Nanobody substitutions against a Leptospira PF12395 family protein

The target is a PF12395 family protein from Leptospira, possibly a single domain of it: MKKIEYSEIQISFSETTTYDLKQLNQKATSFWDDLSIGPIYHINTEVGQKKRQQWLFKNISFDEHYFSDFIQCLKEIHSIPKDLPITIWKGDCARDHLGLCFIISLLEGQNQIRVIHASKAYKELFHKDYEVFSTGQLSSEEISKIYEKSKENPFLTNLEKTNLKKEWETFLNSTNLLRVRKGDLVLSVEENHLDSFIIECAKKLDAQNSFCDAIRLIGTTLSDYEQLIQDRFWEYRLRTLITQGIFKIEGSLESYSTYKVKLTIK

The starting nanobody, numbered sequentially along its chain: QVQLVESGGGLVQAGGSLRLSCAASGSRYRMELFGWYRQAPGKQRDFLAVIPSDGATSYADSVKGRFTISRDNAKNTAYLQMNSLKVEDTAVYYCAAYKSYGEPGLYWGQGTQVTVSS

Modelled complex:
Amino acid sequence: MKKIEYSEIQISFSETTTYDLKQLNQKATSFWDDLSIGPIYHINTEVGQKKRQQWLFKNISFDEHYFSDFIQCLKEIHSIPKDLPITIWKGDCARDHLGLCFIISLLEGQNQIRVIHASKAYKELFHKDYEVFSTGQLSSEEISKIYEKSKENPFLTNLEKTNLKKEWETFLNSTNLLRVRKGDLVLSVEENHLDSFIIECAKKLDAQNSFCDAIRLIGTTLSDYEQLIQDRFWEYRLRTLITQGIFKIEGSLESYSTYKVKLTIK
Amino acid sequence: QVQLVESGGGLVQAGGSLRLSCAASGSRYRMELFGWYRQAPGKQRDFLAVIPSDGATSYADSVKGRFTISRDNAKNTAYLQMNSLKVEDTAVYYCAAYKSYGEPGLYWGQGTQVTVSS
Repeated sequence: MKKIEYSEIQISFSETTTYDLKQLNQKATSFWDDLSIGPIYHINTEVGQKKRQQWLFKNISFDEHYFSDFIQCLKEIHSIPKDLPITIWKGDCARDHLGLCFIISLLEGQNQIRVIHASKAYKELFHKDYEVFSTGQLSSEEISKIYEKSKENPFLTNLEKTNLKKEWETFLNSTNLLRVRKGDLVLSVEENHLDSFIIECAKKLDAQNSFCDAIRLIGTTLSDYEQLIQDRFWEYRLRTLITQGIFKIEGSLESYSTYKVKLTIK
Repeated sequence: QVQLVESGGGLVQAGGSLRLSCAASGSRYRMELFGWYRQAPGKQRDFLAVIPSDGATSYADSVKGRFTISRDNAKNTAYLQMNSLKVEDTAVYYCAAYKSYGEPGLYWGQGTQVTVSS
């Protein structure tokens, strides 16, 4: 079998970015899992991975392909030749930062690694007031220009890799189910961190007086909250608030498109 | 980048109909949600309708019975059929879409003008 010769491989946390990089004749792959939600305690082990899969299946209703897709991602990362340089693309969101930390931990410091801080590069290249938090927000032309600017970024030093690995260990040892961005940091928070905002959105939709479609409530949290949190995590918290008696339900709990809610408190 | 392109706006007489379209491009995954909103001059953006990938719909009371949201999952496109239009329906109409799988993201279109004349 004839091997295609590449001088590096690109890793992104966005399928769109990976597609664009491949159209630019780059070897590219994605790590797509959203480590900002759900258990990541000891996710570097098979036990931790299975506990995460079980939690996601039970509470987030991820499809049947989650585990096989996760394992395939791991196989692709582990198959990268040790002497092949890696360029990792990240935006300024919790999901991408956790992905960076995880990839660094999987590679065990053996590859030369370059990081493209795409949000920062966007701001420097285009001088716009508009902020970009995910590489998926970038056009293919913007990806190309950021790549040309950043392709000679210095490789991470051993100290930088060590610091990212130490940061990753704090997440591995946390039993929290939610990680969020606070300023320049990504922090573990209590899973109910979002609950007061759900209640505020429900009040804006007049759910104290009449039943409100759950899909409309979830849509409001997605549009109005200060950062993007996965829709199914918002709904997981809504279901928890129903169990706690904060909301009444009408309909079935198959998905947030199948029920309505009403606040029981004022 | 996921991009939303609205079309179908324009000028229409009161009592008439328009059909808006919103095509999502740049994602291999279908959008989990499509929504329609509108904003009249000097007013806040109003929710109109939302449709998830399984097709169950939700509407604002002000348009229920007159507006119908639908979607074509194969084309990654949402539609808003607007019947019995009133002068009060004059606004810029915005499509919103949420991608859940792969990389979660909320996206907005640039808007399309609808003007209802008496």

All structures here are computed, and every change in binding is a model's prediction about the interface, not a measurement.

1. What happens with Tyr101Gly, which removes a CDR3 ring that only grazes the target's Asp63 and Asp69? Predicted affinity falls sharply from that of the starting design, which remains the reference. The candidate has no reliable bound position. Such faint contacts do not explain the loss, though glycine next to the binder's Gly102 may leave this version of the loop too flexible.

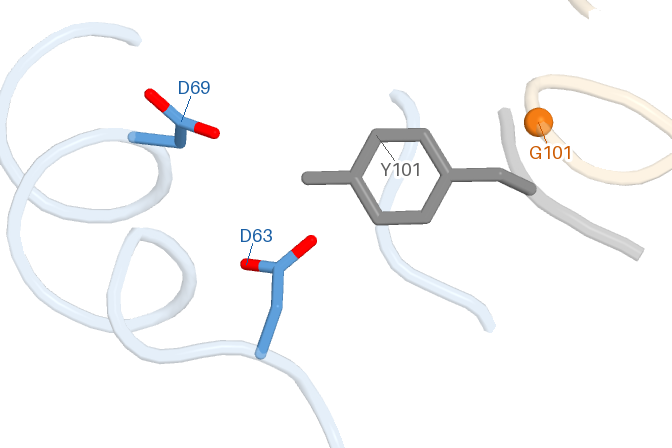
Tyr101Gly is laid onto the starting pose near the target's Asp63 and Asp69, with the old side chain gray, the new residue orange and target residues blue. Here and below, any dashes link polar atoms that lie close in one sampled model; the text follows the consensus of the predictions, so the two can differ.

2. How does the binder respond to Ser58Ala with Glu103Gln, when CDR2's Ser58 hydrogen-bonds to the target's Asp213 and CDR3's Glu103 to the target's Ser14? It is predicted to bind far worse, and neither substitution is kept. No dependable pose emerges. Alanine lacks the hydroxyl that suits an aspartate partner, and glutamine gives up a negative charge, so either change could be responsible.

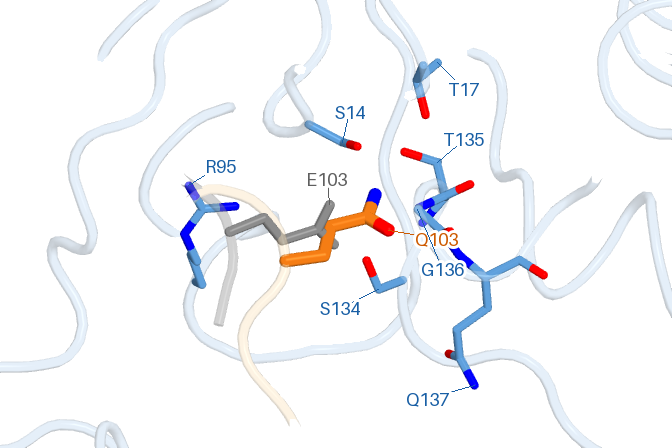
Glu103Gln is laid onto the starting pose, with the target's Ser14, Thr17, Arg95 and Ser134 to Gln137.

3. Leu33 in CDR1 rests against the target's Ile215, so what does Leu33Ile do? This candidate is a much poorer predicted binder, and leucine stays. Its placement on the target is uncertain. Isoleucine is just as hydrophobic but branches closer to the backbone, which suggests that shape matters here.

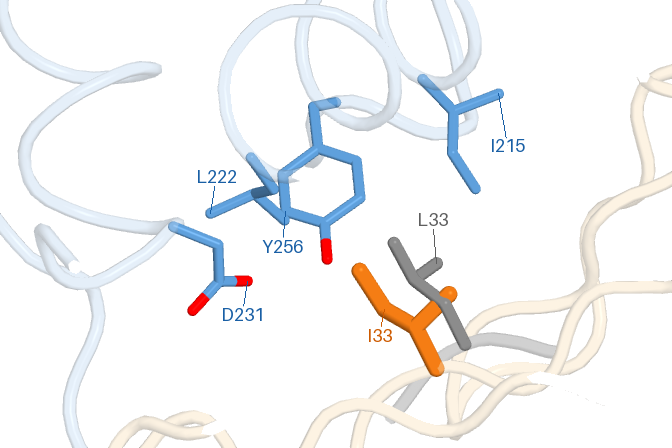
Leu33Ile is shown with the target's Ile215, Leu222, Asp231 and Tyr256.

4. What comes of Tyr101Asp with Gly105Ile in CDR3, where the tyrosine brushes the target's Asp63 and Asp69 and the glycine brushes its Leu228? Predicted binding is greatly reduced, leaving the reference as it was. Without a trustworthy pose, the cause is open. The new aspartate could be repelled by the target's acids, or isoleucine could prevent a bend that glycine allows.

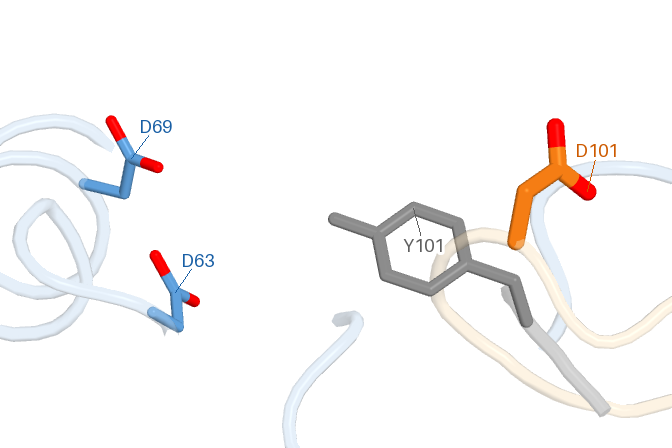
Tyr101Asp is shown near the target's Asp63 and Asp69.

5. How does Pro52Thr fare alongside Tyr101Pro, given that CDR2's Pro52 packs against the target's Ile215 and Tyr101 lies at the fringe of its Asp63 and Asp69? Predicted affinity falls, and the pair is dropped. Thr52 still meets the target's Ile215, while Pro101 lies against its Arg232. These contacts offer no clear explanation, but moving a rigid proline out of one loop and into another may disturb either.

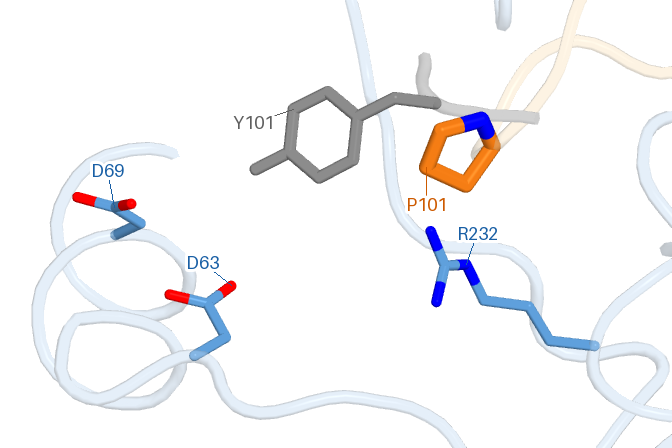
Tyr101Pro is shown with the target's Asp63, Asp69 and Arg232.

6. In CDR3, Tyr98 packs against the target's Leu222 and Asp231 and hydrogen-bonds to the latter's side chain and backbone, while Gly102 skims its Glu15, Trp32 and Arg95. What follows from Tyr98Asn with Gly102Leu? The pair is predicted to destabilize the complex severely and is set aside. No convincing binding mode is found. Asparagine probably cannot match tyrosine's reach and packing surface, although a hydrophobic leucine among charged neighbours may also contribute.

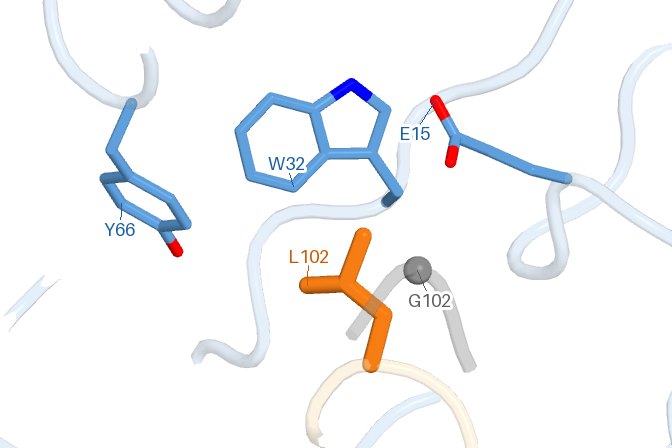
Gly102Leu is shown with the target's Glu15, Trp32 and Tyr66.

7. What about Lys99Arg with Gly102Arg, replacing CDR3 residues that make only glancing contact, the lysine with the target's Thr16 and the glycine with its Glu15, Trp32 and Arg95? Predicted affinity rises greatly, and this candidate becomes the reference. Arg99 hydrogen-bonds to the target's Thr16. Arg102 forms salt bridges with the target's Asp63 and Asp69, lies against its Trp32 and hydrogen-bonds through the backbone to its Arg95. Elsewhere, the binder's Arg28, Ser100 and Tyr101 gain contacts with the target's Tyr19, Arg232 and Ile60, respectively. A long, positively charged side chain seems well suited to an acidic patch beside an aromatic ring, but the gain belongs to the two substitutions together.

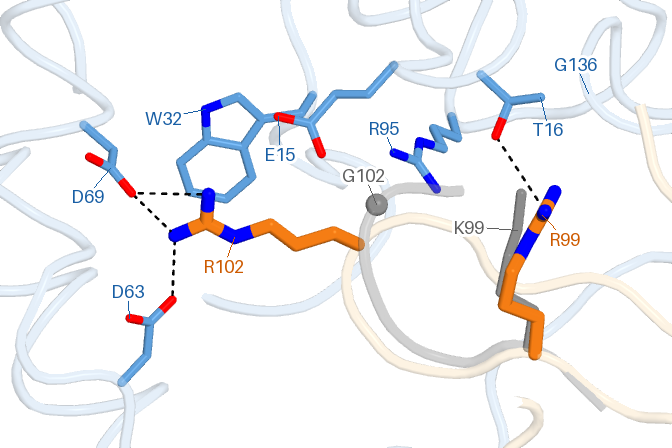
Gly102Arg and Lys99Arg are shown with target residues including Thr16, Trp32, Asp63, Asp69 and Arg95.

8. What is the effect of Pro52Ala alone, at the CDR2 position that leans on the target's Ile215? The result is a much better predicted binder, and it takes over as the reference. Ala52 makes only slight contact with the target's Ile215 and Ser257, so added packing is not the explanation. A smaller, less constrained residue may let CDR2 settle more comfortably. That would fit the earlier result with the bulkier threonine, though that candidate also carried Tyr101Pro.

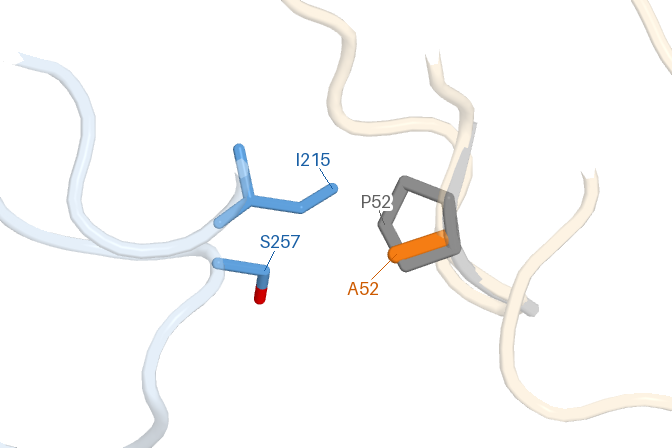
Pro52Ala is shown with the target's Ile215 and Ser257.

9. Ala56 in CDR2 sits against the target's Ser257, so how does Ala56Gly compare? Predicted binding is essentially unchanged, and the reference keeps its alanine. Gly56 just brushes the target's Ile215 and Ser257. The methyl group apparently adds little against this small polar residue.

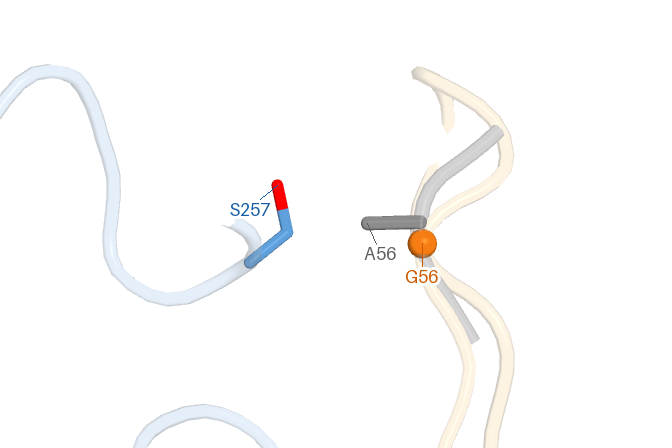
Ala56Gly is shown beside the target's Ser257.

10. What do Ala52Gly and Tyr59Gly do in CDR2, where the alanine lightly touches the target's Ile215 and Ser257 and the tyrosine its Arg216? The candidate is predicted to bind about as well as the reference and is not adopted. Gly52 stays in faint contact with the target's Ile215, as does Gly59 with its Arg216. Neither side chain seems to carry much of the interface, which is consistent with position 52 mainly needing to be small.

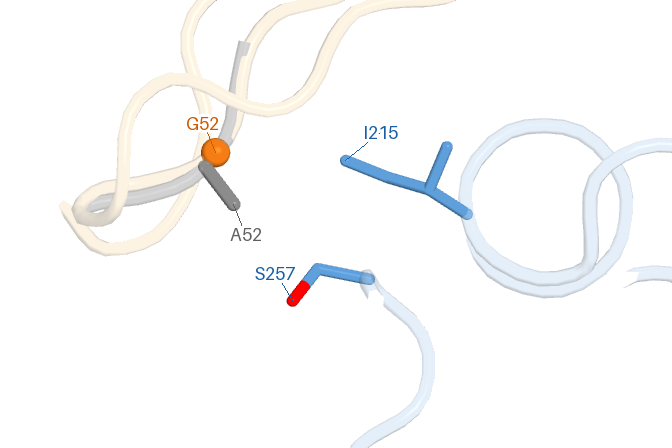
Ala52Gly is shown with the target's Ile215 and Ser257.

11. By now the binder's Tyr101 packs against the target's Ile60, Ser61 and Asp63 and hydrogen-bonds to its Asp63 and Gln230. The binder's Glu103 hydrogen-bonds to the target's Ser14 and the backbone of its Glu15, close to that residue's negative charge. What happens with Tyr101Gly and Glu103Asp together? Predicted binding is improved, making this the new reference. Gly101 only grazes the target's Gln230 and Arg232. Asp103 keeps the bond to the target's Ser14, adds bonds to the side chain and backbone of its Thr16, and no longer crowds its Glu15. The binder's Leu106 and Trp108 gain contact with the target's Tyr130, while the binder's Tyr29, Ser100 and Pro104 lose links to the target's Glu15, Arg232 and Arg95, respectively. The shorter acid plausibly fits the start of this helix with less repulsion, though its share cannot be separated from the glycine's. Tyr101Gly was very costly in the starting design, so its effect appears to depend on its neighbours, with Arg102 and Asp103 perhaps now holding the loop in place.

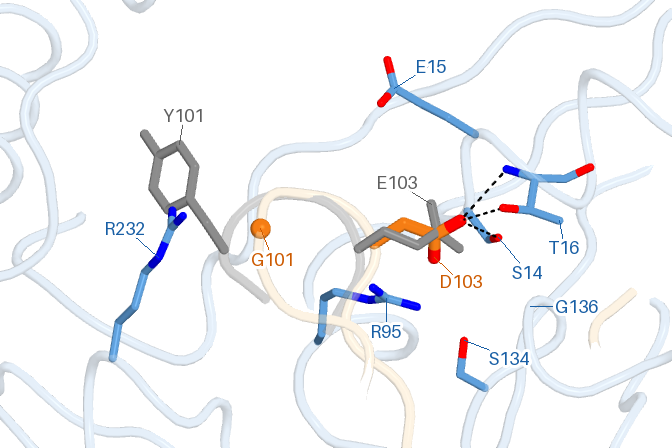
Glu103Asp and Tyr101Gly are shown with target residues including Ser14, Glu15, Thr16, Arg95 and Arg232.

12. Where does Ser58Phe with Gly101Pro lead, given that the serine hydrogen-bonds to the target's Asp213 and the glycine merely skims its Gln230 and Arg232? Predicted affinity falls steeply, so the reference stands. Phe58 packs against the target's Asp213 and Arg216 but has no hydrogen bond, and Pro101 makes only faint contact with its Gln230. The binder's Tyr29 and Tyr98 pick up contacts with the target's Glu15 and Gln230, but the binder's Glu32 comes near the like-charged Asp231 of the target. Losing the hydroxyl or stiffening CDR3 could each be to blame, as both also featured in earlier candidates with poorer predicted binding.

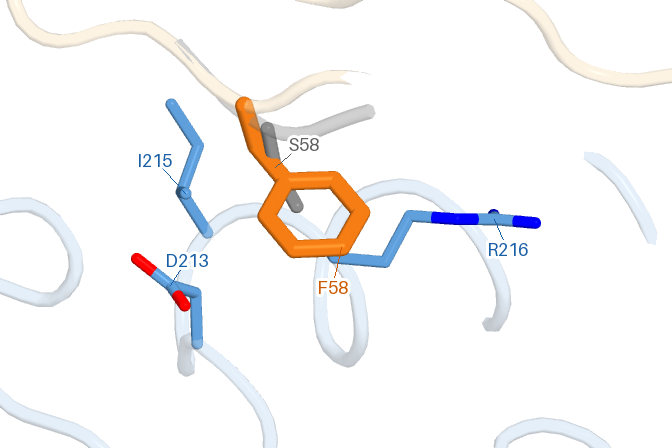
Ser58Phe is shown with the target's Asp213, Ile215 and Arg216.

13. Val50 in CDR2 packs against the target's Ile215, so what does Val50Ala change? Predicted affinity holds roughly level, and valine is retained. Ala50 hardly reaches the target's Ile215, and the binder's Leu33 also loses its packing there. This hydrophobic contact seems to tolerate some loosening, suggesting that the earlier Leu33Ile result involved more than contact with that one target residue.

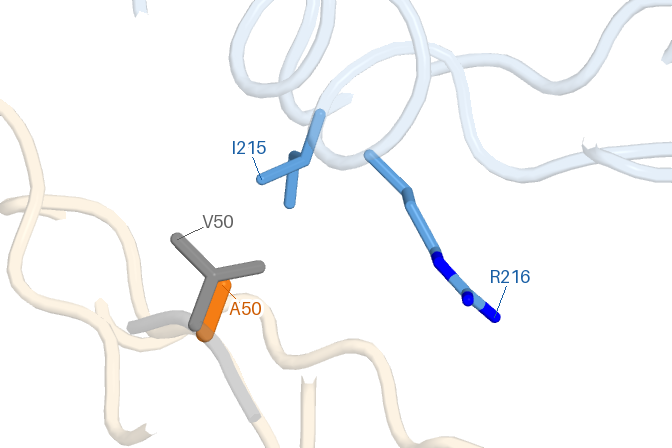
Val50Ala is shown with the target's Ile215 and Arg216.

14. How do Arg28Ile and Ala56Gly work together, when CDR1's Arg28 lies against the target's Tyr19 and Ala56 against its Ser257? Predicted binding stays about the same, and neither is carried forward. Ile28 has no lasting contact with the target, and Gly56 again only brushes its Ile215 and Ser257. The binder's Asp54 gains a hydrogen bond to the target's Ser255, while the binder's Trp108 loses its packing against the target's Tyr130. Since Ala56Gly alone was also neutral, Arg28 probably contributes little.

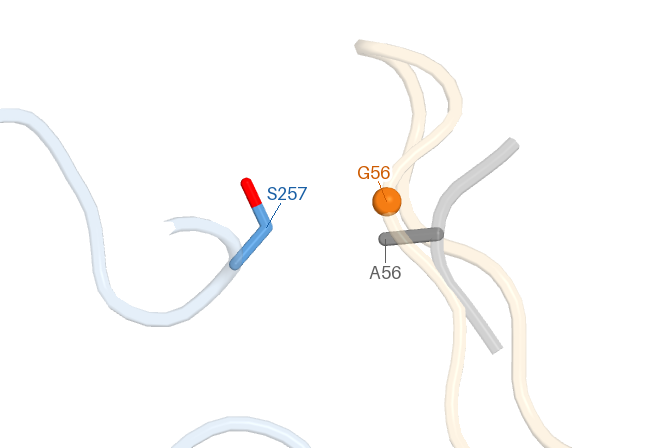
Ala56Gly is shown next to the target's Ser257.

The best design overall is candidate 11, which carries Pro52Ala, Lys99Arg, Tyr101Gly, Gly102Arg and Glu103Asp and is predicted to bind far better than the starting nanobody: QVQLVESGGGLVQAGGSLRLSCAASGSRYRMELFGWYRQAPGKQRDFLAVIASDGATSYADSVKGRFTISRDNAKNTAYLQMNSLKVEDTAVYYCAAYRSGRDPGLYWGQGTQVTVSS

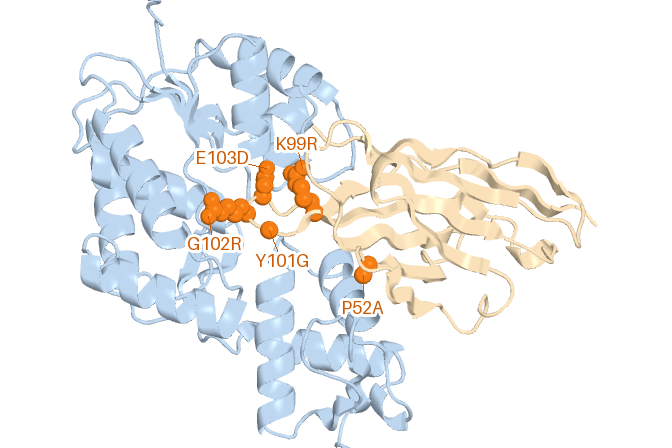
The whole final complex is shown with the target pale blue, the binder pale orange and the side chains that differ from the start as orange spheres.

What does this target want from a binder? The predictions favor a CDR3 that matches its charged and polar surface. Arginine at binder position 102 pairs with the target's Asp63 and Asp69 beside Trp32, while arginine at 99 and a short acid at 103 supply hydrogen bonds around the target's Ser14 and Thr16. The binder's Tyr98 spans the target's Leu222 and Asp231, with the binder's Ser100 also bonding to that aspartate. Outside CDR3, the predictions favor leucine at 33 against the target's Ile215 and Tyr256, a small residue at 52, and a hydroxyl at 58 for the target's Asp213. Binder positions 28, 50, 56 and 59 appear more forgiving.

The predictions argue against isoleucine at 33 and against glycine at 101 in the otherwise unchanged starting loop. They also disfavor proline at 101, loss of the Ser58 hydroxyl and shrinking Tyr98, with less certainty because each was tried only alongside another substitution.